# Reading a nanobody interface on L-rhamnose mutarotase

Let's begin with a histidine, a ring that can both pack and hydrogen-bond. It sat on a loop of our target, L-rhamnose mutarotase from Actinomycetes, near a helix bearing nonpolar and acidic side chains. Every structure and binding outcome here was computed, and none was measured in an assay.

The target: METVALHTRLKPGQEEAYEAAHARIPDDLDAALRAAGVRSWRIWRSGLDLFHVVEVDDYAAMMEKMHGHPADIPWQEKMDEFLDAPLDYDSGSSAAKFVWELP

The starting nanobody: QVQLQESGGGLVQAGGSLRLSCAVSGSTSRILYYGWYRQAPGKQREFVASITRRGSTRYRDSVKGRFTISRDNAKNTVYLQMNSLKPEDTAVYYCNAIALIDEEDLTGEQYWGQGTQVTVSS

Structure prediction before any mutation:
């Protein structure tokens, strides 16, 4: 079990559209994420900044399973309409560094 | 629907080069992603390279710097330029595409070619 924090950023003016798209994600995408080992995925927005917390069995394995997935490719194309830069699964440029927790 | 036909495989000596082509036909305007995958006997199919509709590329680590994916939209063709070939690159190479089939549901469908054999001799 891993907890991963991610940061992404919206294009100006896309806040409502982004939130509307996440009211209910496609069933195929939901199933693919669960099959790839995602236990939960939460997103907060502050202005244009998006903060993700992902609980997943193995984040590297999840990224490998989701790459090129027919449920993910259309979703990422749609998200590209809203995001200032795409979520970067490979480079870790979206990943936030863990600092501290109160157990 | 989308059809994919690979060509350009063959026998080549280690250190040599080949260029694979994937001719794409059918409803090509809805294609979001092209990929090259390969499968050696007794092994699982593995990712080699991909290019998105917007031109973003990704490569398997073991082929970075040696292989280049590209596309020619006028010819509806995707290429894999393979340089500095090694015996480990021996496999059947498959072209893959993912097309959007329902914009409202964001439903994608995968299409595969029949494959082309690449054999690299030592």
């Amino acid at each position: 079990m891993e907890t991963v924090a991610l940061h992404t950023r919206l294009k100006p003016g896309q806040e409502e559209a982004y939130e509307a798209a996440h009211a209910r994600i496609p069933d195929d995408l939901d199933a693919a994420l669960r099959a790839a080992g995602v236990r939960s995925w939460r997103i907060w927005r502050s202005g244009l900044d998006l903060f993700h917390v992902v609980e997943v069995d193995d984040y590297a394995a999840m990224m490998e399973k989701m790459h090129g997935h027919p449920a993910d490719i259309p979703w990422q194309e749609k998200m590209d309409e809203f995001l200032d830069a795409p979520l970067d699964y490979d480079s870790g440029s979206s990943a936030a560094k863990f600092v501290w927790e109160l157990p | 629907q989308v059809q994919l036909q690979e060509s350009g495989g063959g026998l080549v000596q280690a250190g040599g080069s080949l260029r694979l082509s994937c001719a794409v036909s059918g409803s090509t305007s809805r294609i979001l992603y092209y990929g090259w995958y390969r499968q050696a006997p007794g092994k699982q199919r593995e990712f080699v390279a991909s290019i998105t509709r917007r031109g973003s590329t990704r490569y398997r680590d073991s082929v970075k710097g040696r292989f280049t994916i590209s596309r020619d939209n006028a010819k509806n063709t995707v290429y894999l330029q393979m340089n500095s070939l090694k015996p480990e690159d021996t496999a059947v190479y498959y072209c893959n595409a993912i097309a959007l089939i329902d914009e409202e549901d964001l439903t994608g469908e995968q299409y595969w070619g029949q494959g082309t054999q690449v054999t690299v001799s030592s």

Numbering runs sequentially along each chain, without an antibody scheme. Mutations always belong to the binder, and the residues they touch to the target. A script chose them, building each variant on the baseline, the best design up to then.

Our histidine, target His67, met binder Tyr33, Phe47 and Arg58. The binder's CDR2 arginines paired with target Glu77, Asp80 and Asp90, while CDR3 covered Pro26, Pro70 and Pro74.

## Variant 1

We started with p.Tyr33Trp, p.Arg54Leu, p.Leu100Thr and p.Gly108Arg. Tyr33, in CDR1, hydrogen-bonded to His67 and lay against Gly68 and Ile73. Arg54 formed salt bridges with Glu77 and Asp80. In CDR3, Leu100 rested on Pro74, and Gly108 grazed Pro70 and Pro74.

My read on the prediction: probably a large loss in affinity. No reliable pose emerged, and blame could not be divided among the mutations.

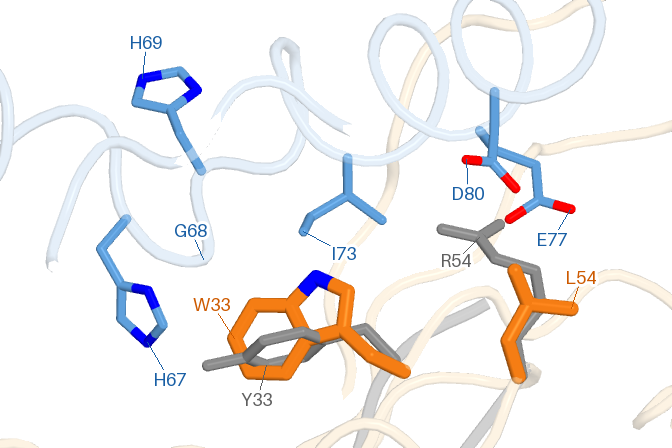
Binder p.Tyr33Trp and p.Arg54Leu on the baseline pose near target His67, Ile73, Glu77 and Asp80, with old side chains gray, new ones orange and target residues blue. These views use one predicted model apiece and draw its polar contacts as dashes; the text goes by what most predictions agree on, which may be fewer bonds.

## Variant 2

Next came p.Ser50Gln and p.Leu100Val. Ser50, in CDR2, just brushed His67, and Leu100 leaned on Pro74.

Computationally, this binder bound far less favorably than the baseline. Its placement was uncertain. Glutamine may have crowded the histidine, or the shorter valine may have missed the proline.

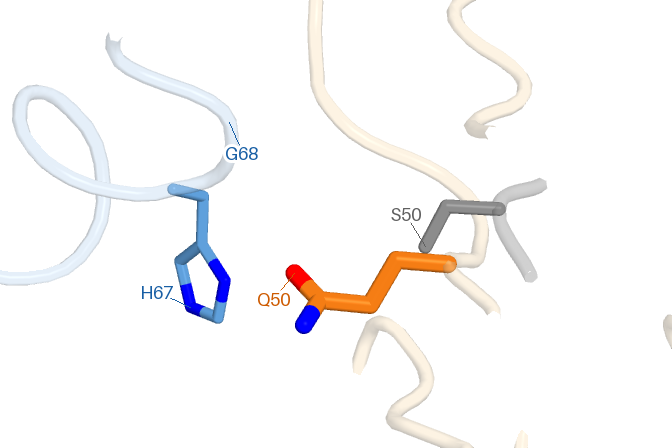
Binder p.Ser50Gln near target His67 and Gly68.

## Variant 3

Here p.Ser50Tyr enlarged the serine beside His67, while p.Arg54His replaced the partner of Glu77 and Asp80.

Were the binder to take on both, the predicted result would be a severe loss of binding. With no trustworthy pose, I could only suspect the added bulk, histidine's poor fit to the acids, or both.

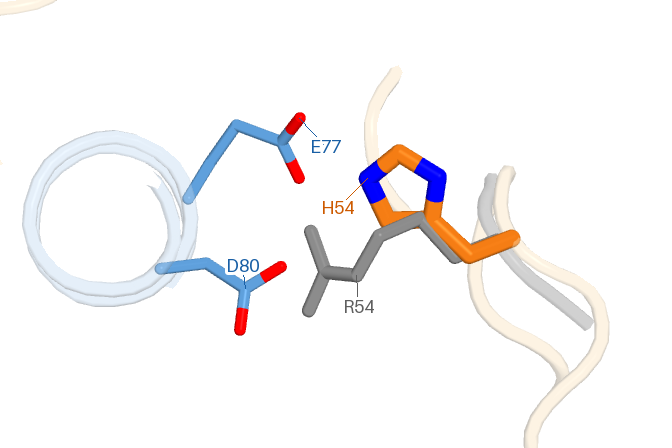
Binder p.Arg54His on the baseline pose near target Glu77 and Asp80.

## Variant 4

Now consider p.Thr28Val and p.Arg58Lys. Binder Thr28, in CDR1, had no lasting target contact. Arg58 lay against His67 and Asp90, hydrogen-bonding to the first and forming a salt bridge with the second.

Carrying these, the modelled complex appeared more stable than the baseline, and both were kept. Val28 made no regular contact either, and Lys58 retained only the packing in this model. The contacts did not explain the gain.

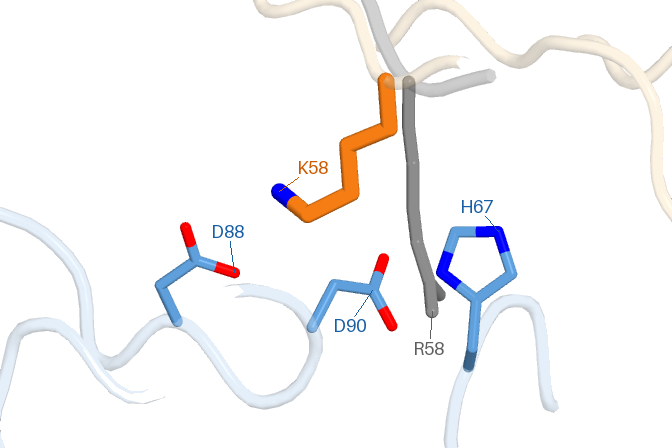
Binder p.Arg58Lys near target His67, Asp88 and Asp90.

## Variant 5

Within CDR3, p.Leu100Pro changed the leucine on Pro74, and p.Asp105Tyr an aspartate that skimmed Pro26.

The pair was predicted to be unfavorable for binding. Pro100 lost steady contact, and Tyr105 only grazed Pro74. Binder Thr107 gained packing and a hydrogen bond with target Asp28, and Gly108 a backbone hydrogen bond with Pro70. Perhaps those could not repay the missing leucine.

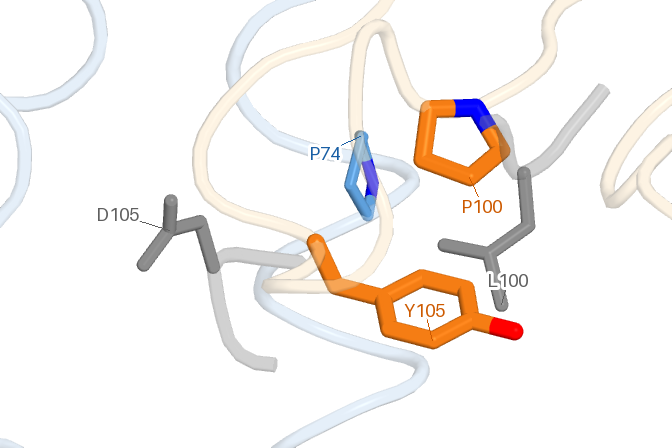
Binder p.Asp105Tyr and p.Leu100Pro near target Pro74, with the old binder overlaid on the new pose.

## Variant 6

This variant combined p.Tyr33Asp, at the ring contacting His67, Gly68 and Ile73, with p.Gly108Arg, close to Pro70 and Pro74.

What they did to predicted binding was weaken it sharply. The model found no convincing arrangement. Either new charge may have been unwelcome against such nonpolar surface.

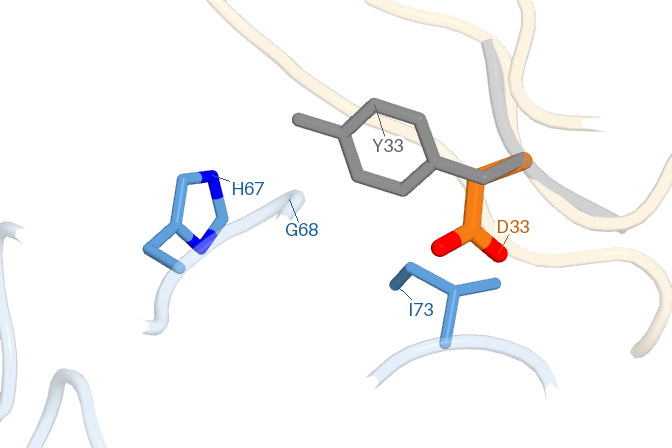
Binder p.Tyr33Asp on the baseline pose near target His67, Gly68 and Ile73.

## Variant 7

We saw p.Ser50Tyr again, now with p.Asp105Glu. The old residues lightly touched His67 and Pro26, respectively.

My read on this model: probably a loss in affinity. Glu105 still skimmed Pro26, and Tyr50 found no steady partner. Binder Tyr33 lost its hydrogen bond to His67, and Arg54 its packing on Asp80. A bulky residue at 50 plausibly disturbed its neighbors.

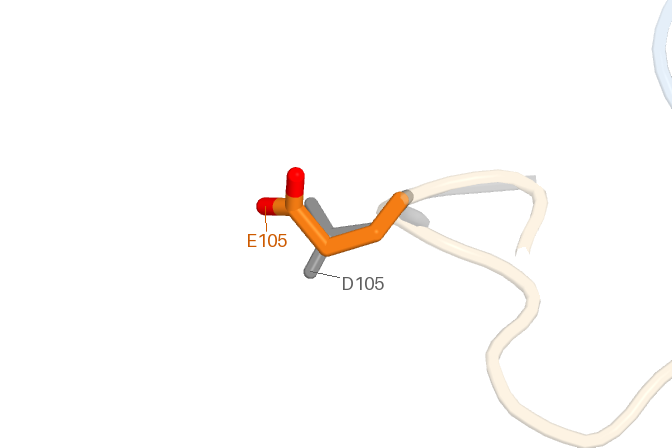
Binder p.Asp105Glu, with no target residue close enough to be drawn.

## Variant 8

Take p.Tyr33Asn and p.Leu100Arg, at the residues covering the His67–Ile73 patch and Pro74.

Computationally, the variant bound much worse than the baseline, and its pose was unresolved. Asparagine can hydrogen-bond but probably lacked tyrosine's reach, while arginine brought charge to a nonpolar contact.

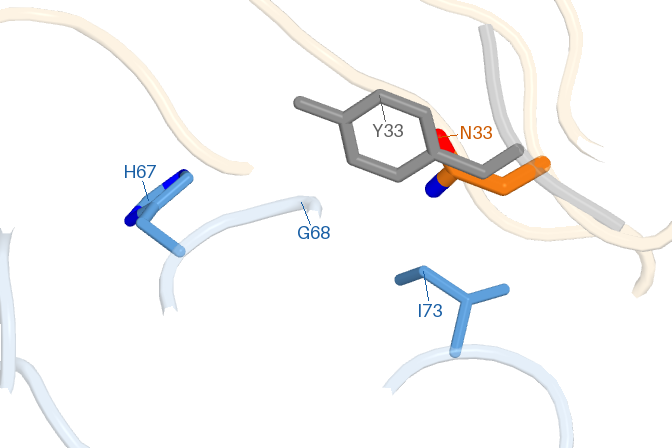
Binder p.Tyr33Asn near target His67, Gly68 and Ile73.

## Variant 9

Here p.Tyr33Val changed the partner of His67, and p.Leu106Glu changed a CDR3 leucine nestled against Pro26, Trp75 and Lys78.

With both, the expected result was a major loss of binding. No dependable pose formed. Valine offered no hydroxyl, and burying glutamate against proline and tryptophan may have been costly despite the nearby lysine.

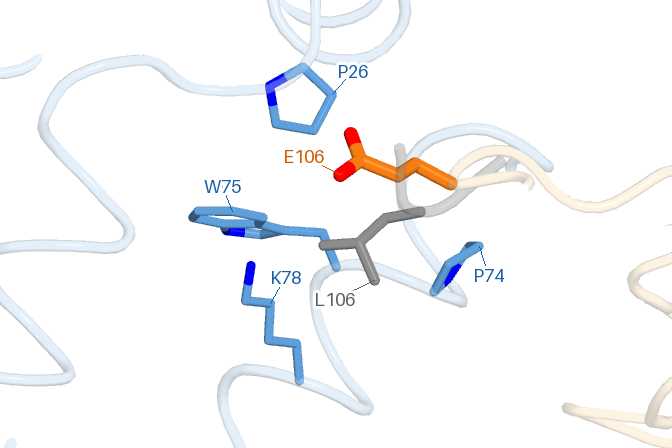
Binder p.Leu106Glu near target Pro26, Trp75 and Lys78.

## Variant 10

Then came p.Tyr33Ile, p.Arg54Pro, p.Leu106Glu and p.Thr107Gln. Tyr33 held His67, Arg54 paired with Glu77 and lay against Asp80, Leu106 sat by Trp75, and Thr107 grazed Pro74.

The predicted complex appeared far less stable than the baseline. Its geometry was unclear, and with anchoring residues replaced in every CDR, no single cause stood out.

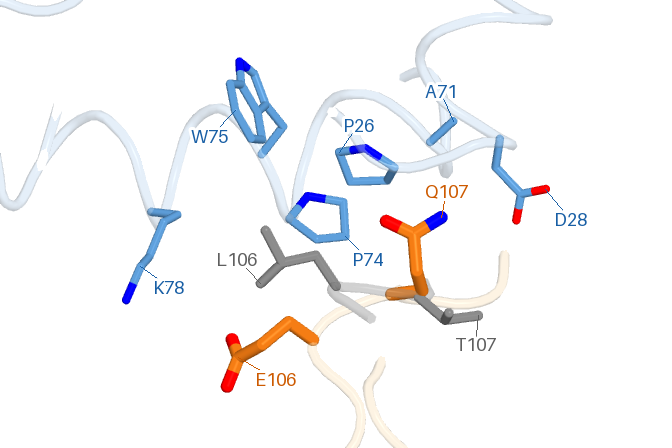
Binder p.Leu106Glu and p.Thr107Gln on the baseline pose near target Pro26, Asp28, Trp75 and Lys78.

## Variant 11

Both p.Gly108Val and p.Gln110Tyr concerned target Pro70, which the glycine brushed and the glutamine rested on.

They were strongly unfavorable for modelled binding, leaving no credible pose. CDR3 may have needed glycine's small size or backbone freedom, though the tyrosine could also have interfered.

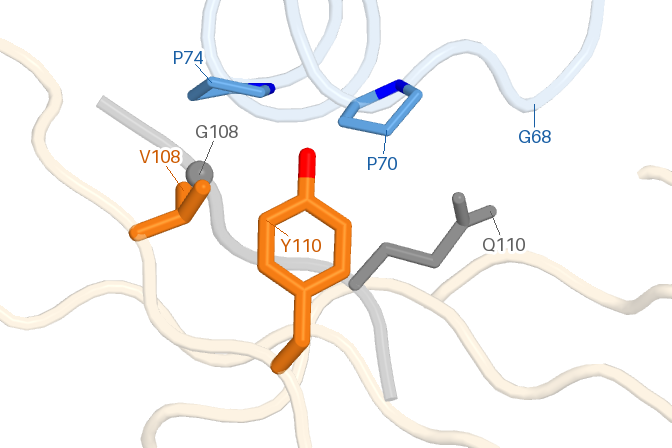
Binder p.Gln110Tyr and p.Gly108Val near target Gly68, Pro70 and Pro74.

## Variant 12

Next were p.Ile98Met and p.Thr107Pro, both in CDR3. Ile98 fitted against Gly68, Pro70 and Ile73, while Thr107 skimmed Pro74.

Their computed effect was to weaken binding greatly. The binder could not be placed with confidence. Methionine may have fitted less snugly than branched isoleucine, or proline may have distorted the loop.

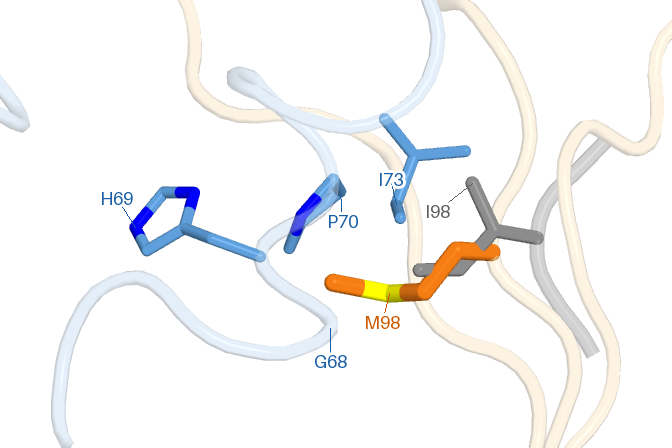
Binder p.Ile98Met on the baseline pose near target Gly68, Pro70 and Ile73.

## Variant 13

Now p.Thr107Lys replaced that light contact with Pro74, and p.Gln110Met the glutamine on Pro70.

My read on the computation: probably a gain in affinity, so both joined the baseline. Lys107 formed a salt bridge with target Asp28, Met110 kept the packing on Pro70, and binder Gly108 gained a backbone hydrogen bond to that proline. Charge meeting charge and a nonpolar chain meeting a ring both made sense, but neither was tested alone.

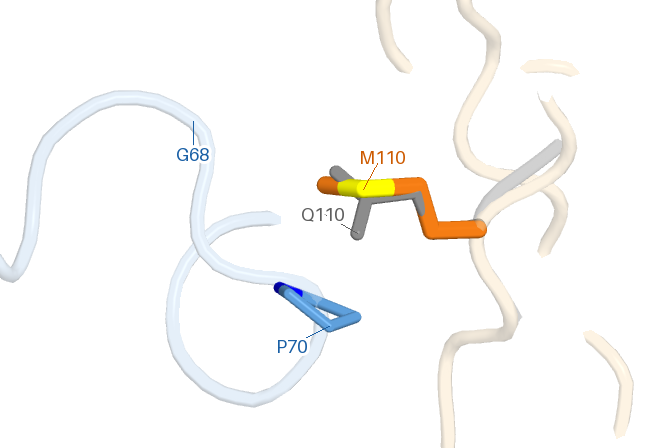
Binder p.Gln110Met near target Gly68 and Pro70.

## Variant 14

This variant carried p.Arg30Pro, p.Arg54Asn, p.Thr57Ile and p.Asp105Asn. Arg30 in CDR1 and Thr57 in CDR2 had no persistent target contacts. Arg54 now paired with Asp80, and Asp105 brushed Pro26.

Computationally, it bound favorably compared with the baseline, and all four were carried forward. Asn54 hydrogen-bonded to Asp80, so a salt bridge there was evidently dispensable. Pro30 and Ile57 still lacked steady contacts, and Asn105 only grazed Pro26. The contacts left the gain unexplained.

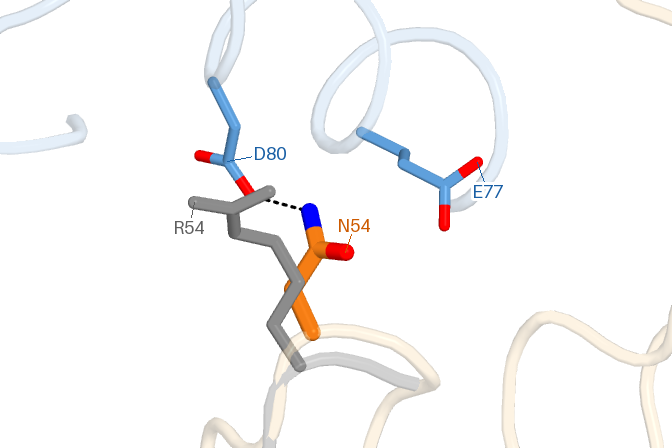
Binder p.Arg54Asn near target Glu77 and Asp80.

## Variant 15

Consider p.Tyr33Gln, p.Asn54Gly, p.Asn105Gly and p.Lys107Leu. The old residues respectively bonded to His67, bonded to Asp80, skimmed Pro26 and paired with target Asp28.

Were the binder to adopt these, predicted binding would fall steeply. No firm pose remained, perhaps because several polar contacts were disturbed together.

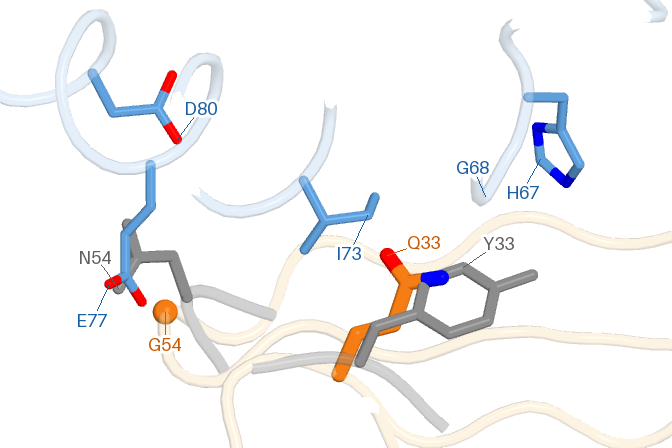
Binder p.Tyr33Gln and p.Asn54Gly near target His67, Ile73, Glu77 and Asp80.

## Variant 16

Here we had p.Tyr33Phe, p.Ser50Arg, p.Gly108Arg and p.Glu109Asp. Tyr33 hydrogen-bonded to His67, which Ser50 brushed. Gly108's backbone bonded to Pro70, which Glu109 grazed.

Carrying them, the modelled complex appeared much less stable, with no reliable orientation. Phenylalanine removed only the hydroxyl, but the two bulky arginines prevented any verdict on that group alone.

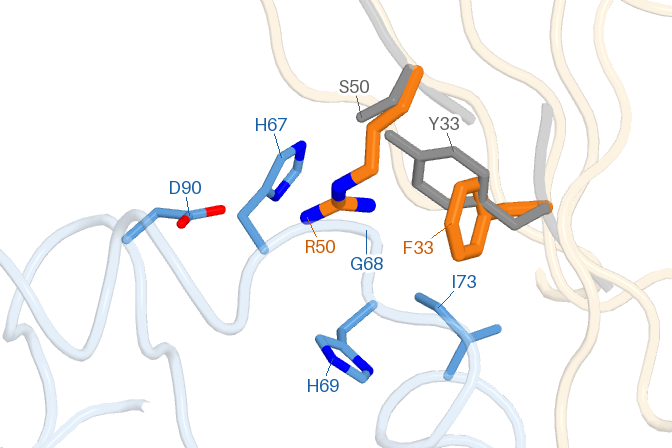
Binder p.Tyr33Phe and p.Ser50Arg on the baseline pose near target His67, Ile73 and Asp90.

## Variant 17

With p.Tyr33Gly, the side chain against His67, Gly68 and Ile73 was removed, and p.Met110Val shortened the one on Pro70.

The combination was predicted to be highly unfavorable for binding. Val110 still reached Pro70, but Gly33 held nothing steadily, and binder Lys58 no longer packed against Asp90. The missing tyrosine seemed the likelier cause.

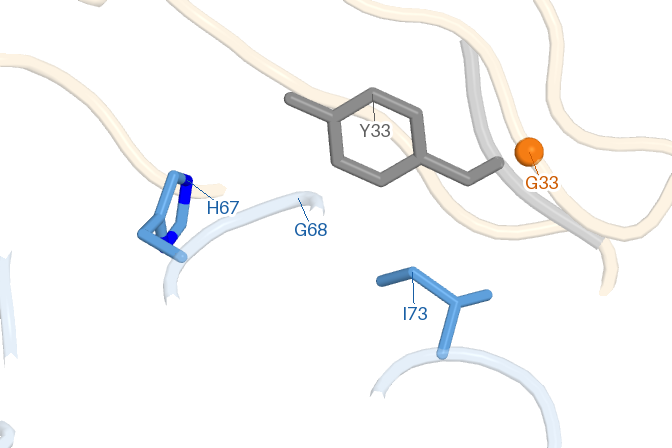
Binder p.Tyr33Gly near target His67, Gly68 and Ile73.

## Variant 18

Then came p.Leu32Thr, p.Ser50Leu, p.Lys58Tyr and p.Leu100Lys. Leu32, in CDR1, covered Ile73 and shared Pro74 with Leu100. Ser50 brushed His67, while Lys58 lay against it and by now formed a salt bridge with Asp90.

What these did to computed binding was weaken it drastically. The pose was indeterminate. Lost nonpolar cover, crowding and a lost charge pair were all candidates.

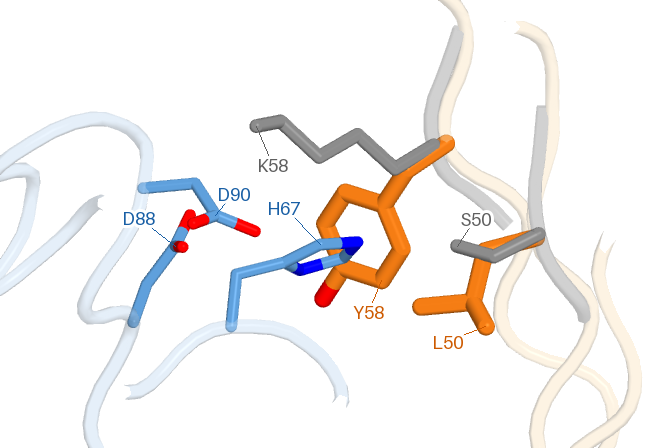
Binder p.Lys58Tyr and p.Ser50Leu on the baseline pose near target His67, Asp88 and Asp90.

## Variant 19

Now take p.Leu32Phe, p.Ser50Asn, p.Asn105Met and p.Leu106Ala. Leu32 rested on Ile73 and Pro74, Ser50 and Asn105 skimmed His67 and Pro26, and Leu106 met Pro26, Trp75 and Lys78.

My read on this prediction: probably a large loss in affinity. No well-defined complex emerged. Alanine may have left a gap by Trp75, or the larger residues may have crowded the site.

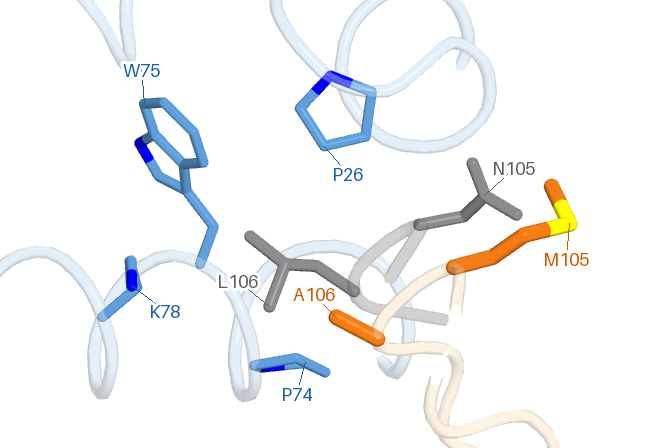
Binder p.Leu106Ala and p.Asn105Met on the baseline pose near target Pro26, Trp75 and Lys78.

## What this target wanted

The best design was variant 14, predicted to bind far better than the start, with a confidently modelled interface. It carried p.Thr28Val, p.Arg30Pro, p.Arg54Asn, p.Thr57Ile, p.Arg58Lys, p.Asp105Asn, p.Thr107Lys and p.Gln110Met.

Its sequence: QVQLQESGGGLVQAGGSLRLSCAVSGSVSPILYYGWYRQAPGKQREFVASITRNGSIKYRDSVKGRFTISRDNAKNTVYLQMNSLKPEDTAVYYCNAIALIDEENLKGEMYWGQGTQVTVSS

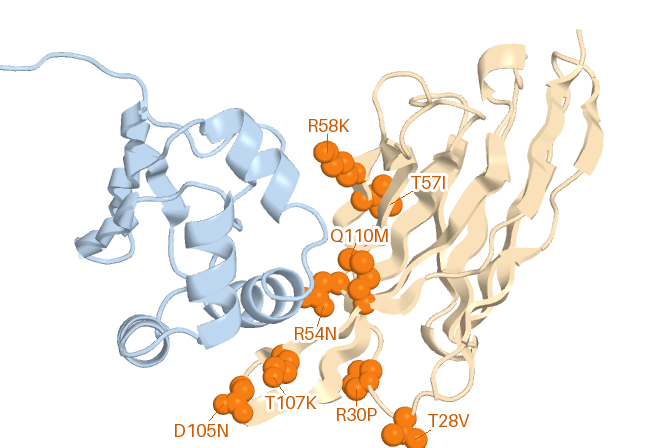
The whole final complex, with the target pale blue, the binder pale orange and side chains differing from the start as orange spheres.

Mutations always arrived in groups, so the lessons for single positions remain inferences. The predictions favored binder Tyr33, with its ring on target Gly68 and Ile73 and its hydrogen bond to His67, flanked by Phe47. Every variant replacing that tyrosine fared far worse. They also favored aliphatic binder side chains on the target's nonpolar surface: Leu32, Ile98, Leu100 and Met110 over Pro70, Ile73 and Pro74, and Leu106 against Pro26 and Trp75.

Around that center, they favored positive charges or hydrogen-bond donors facing the target's acids: Arg53 with Glu77, Asn54 with Asp80, Lys58 with Asp90 and Lys107 with Asp28. What they suggested avoiding was enlarging binder Ser50 or Gly108, shortening or charging the packing leucines, and giving up Tyr33.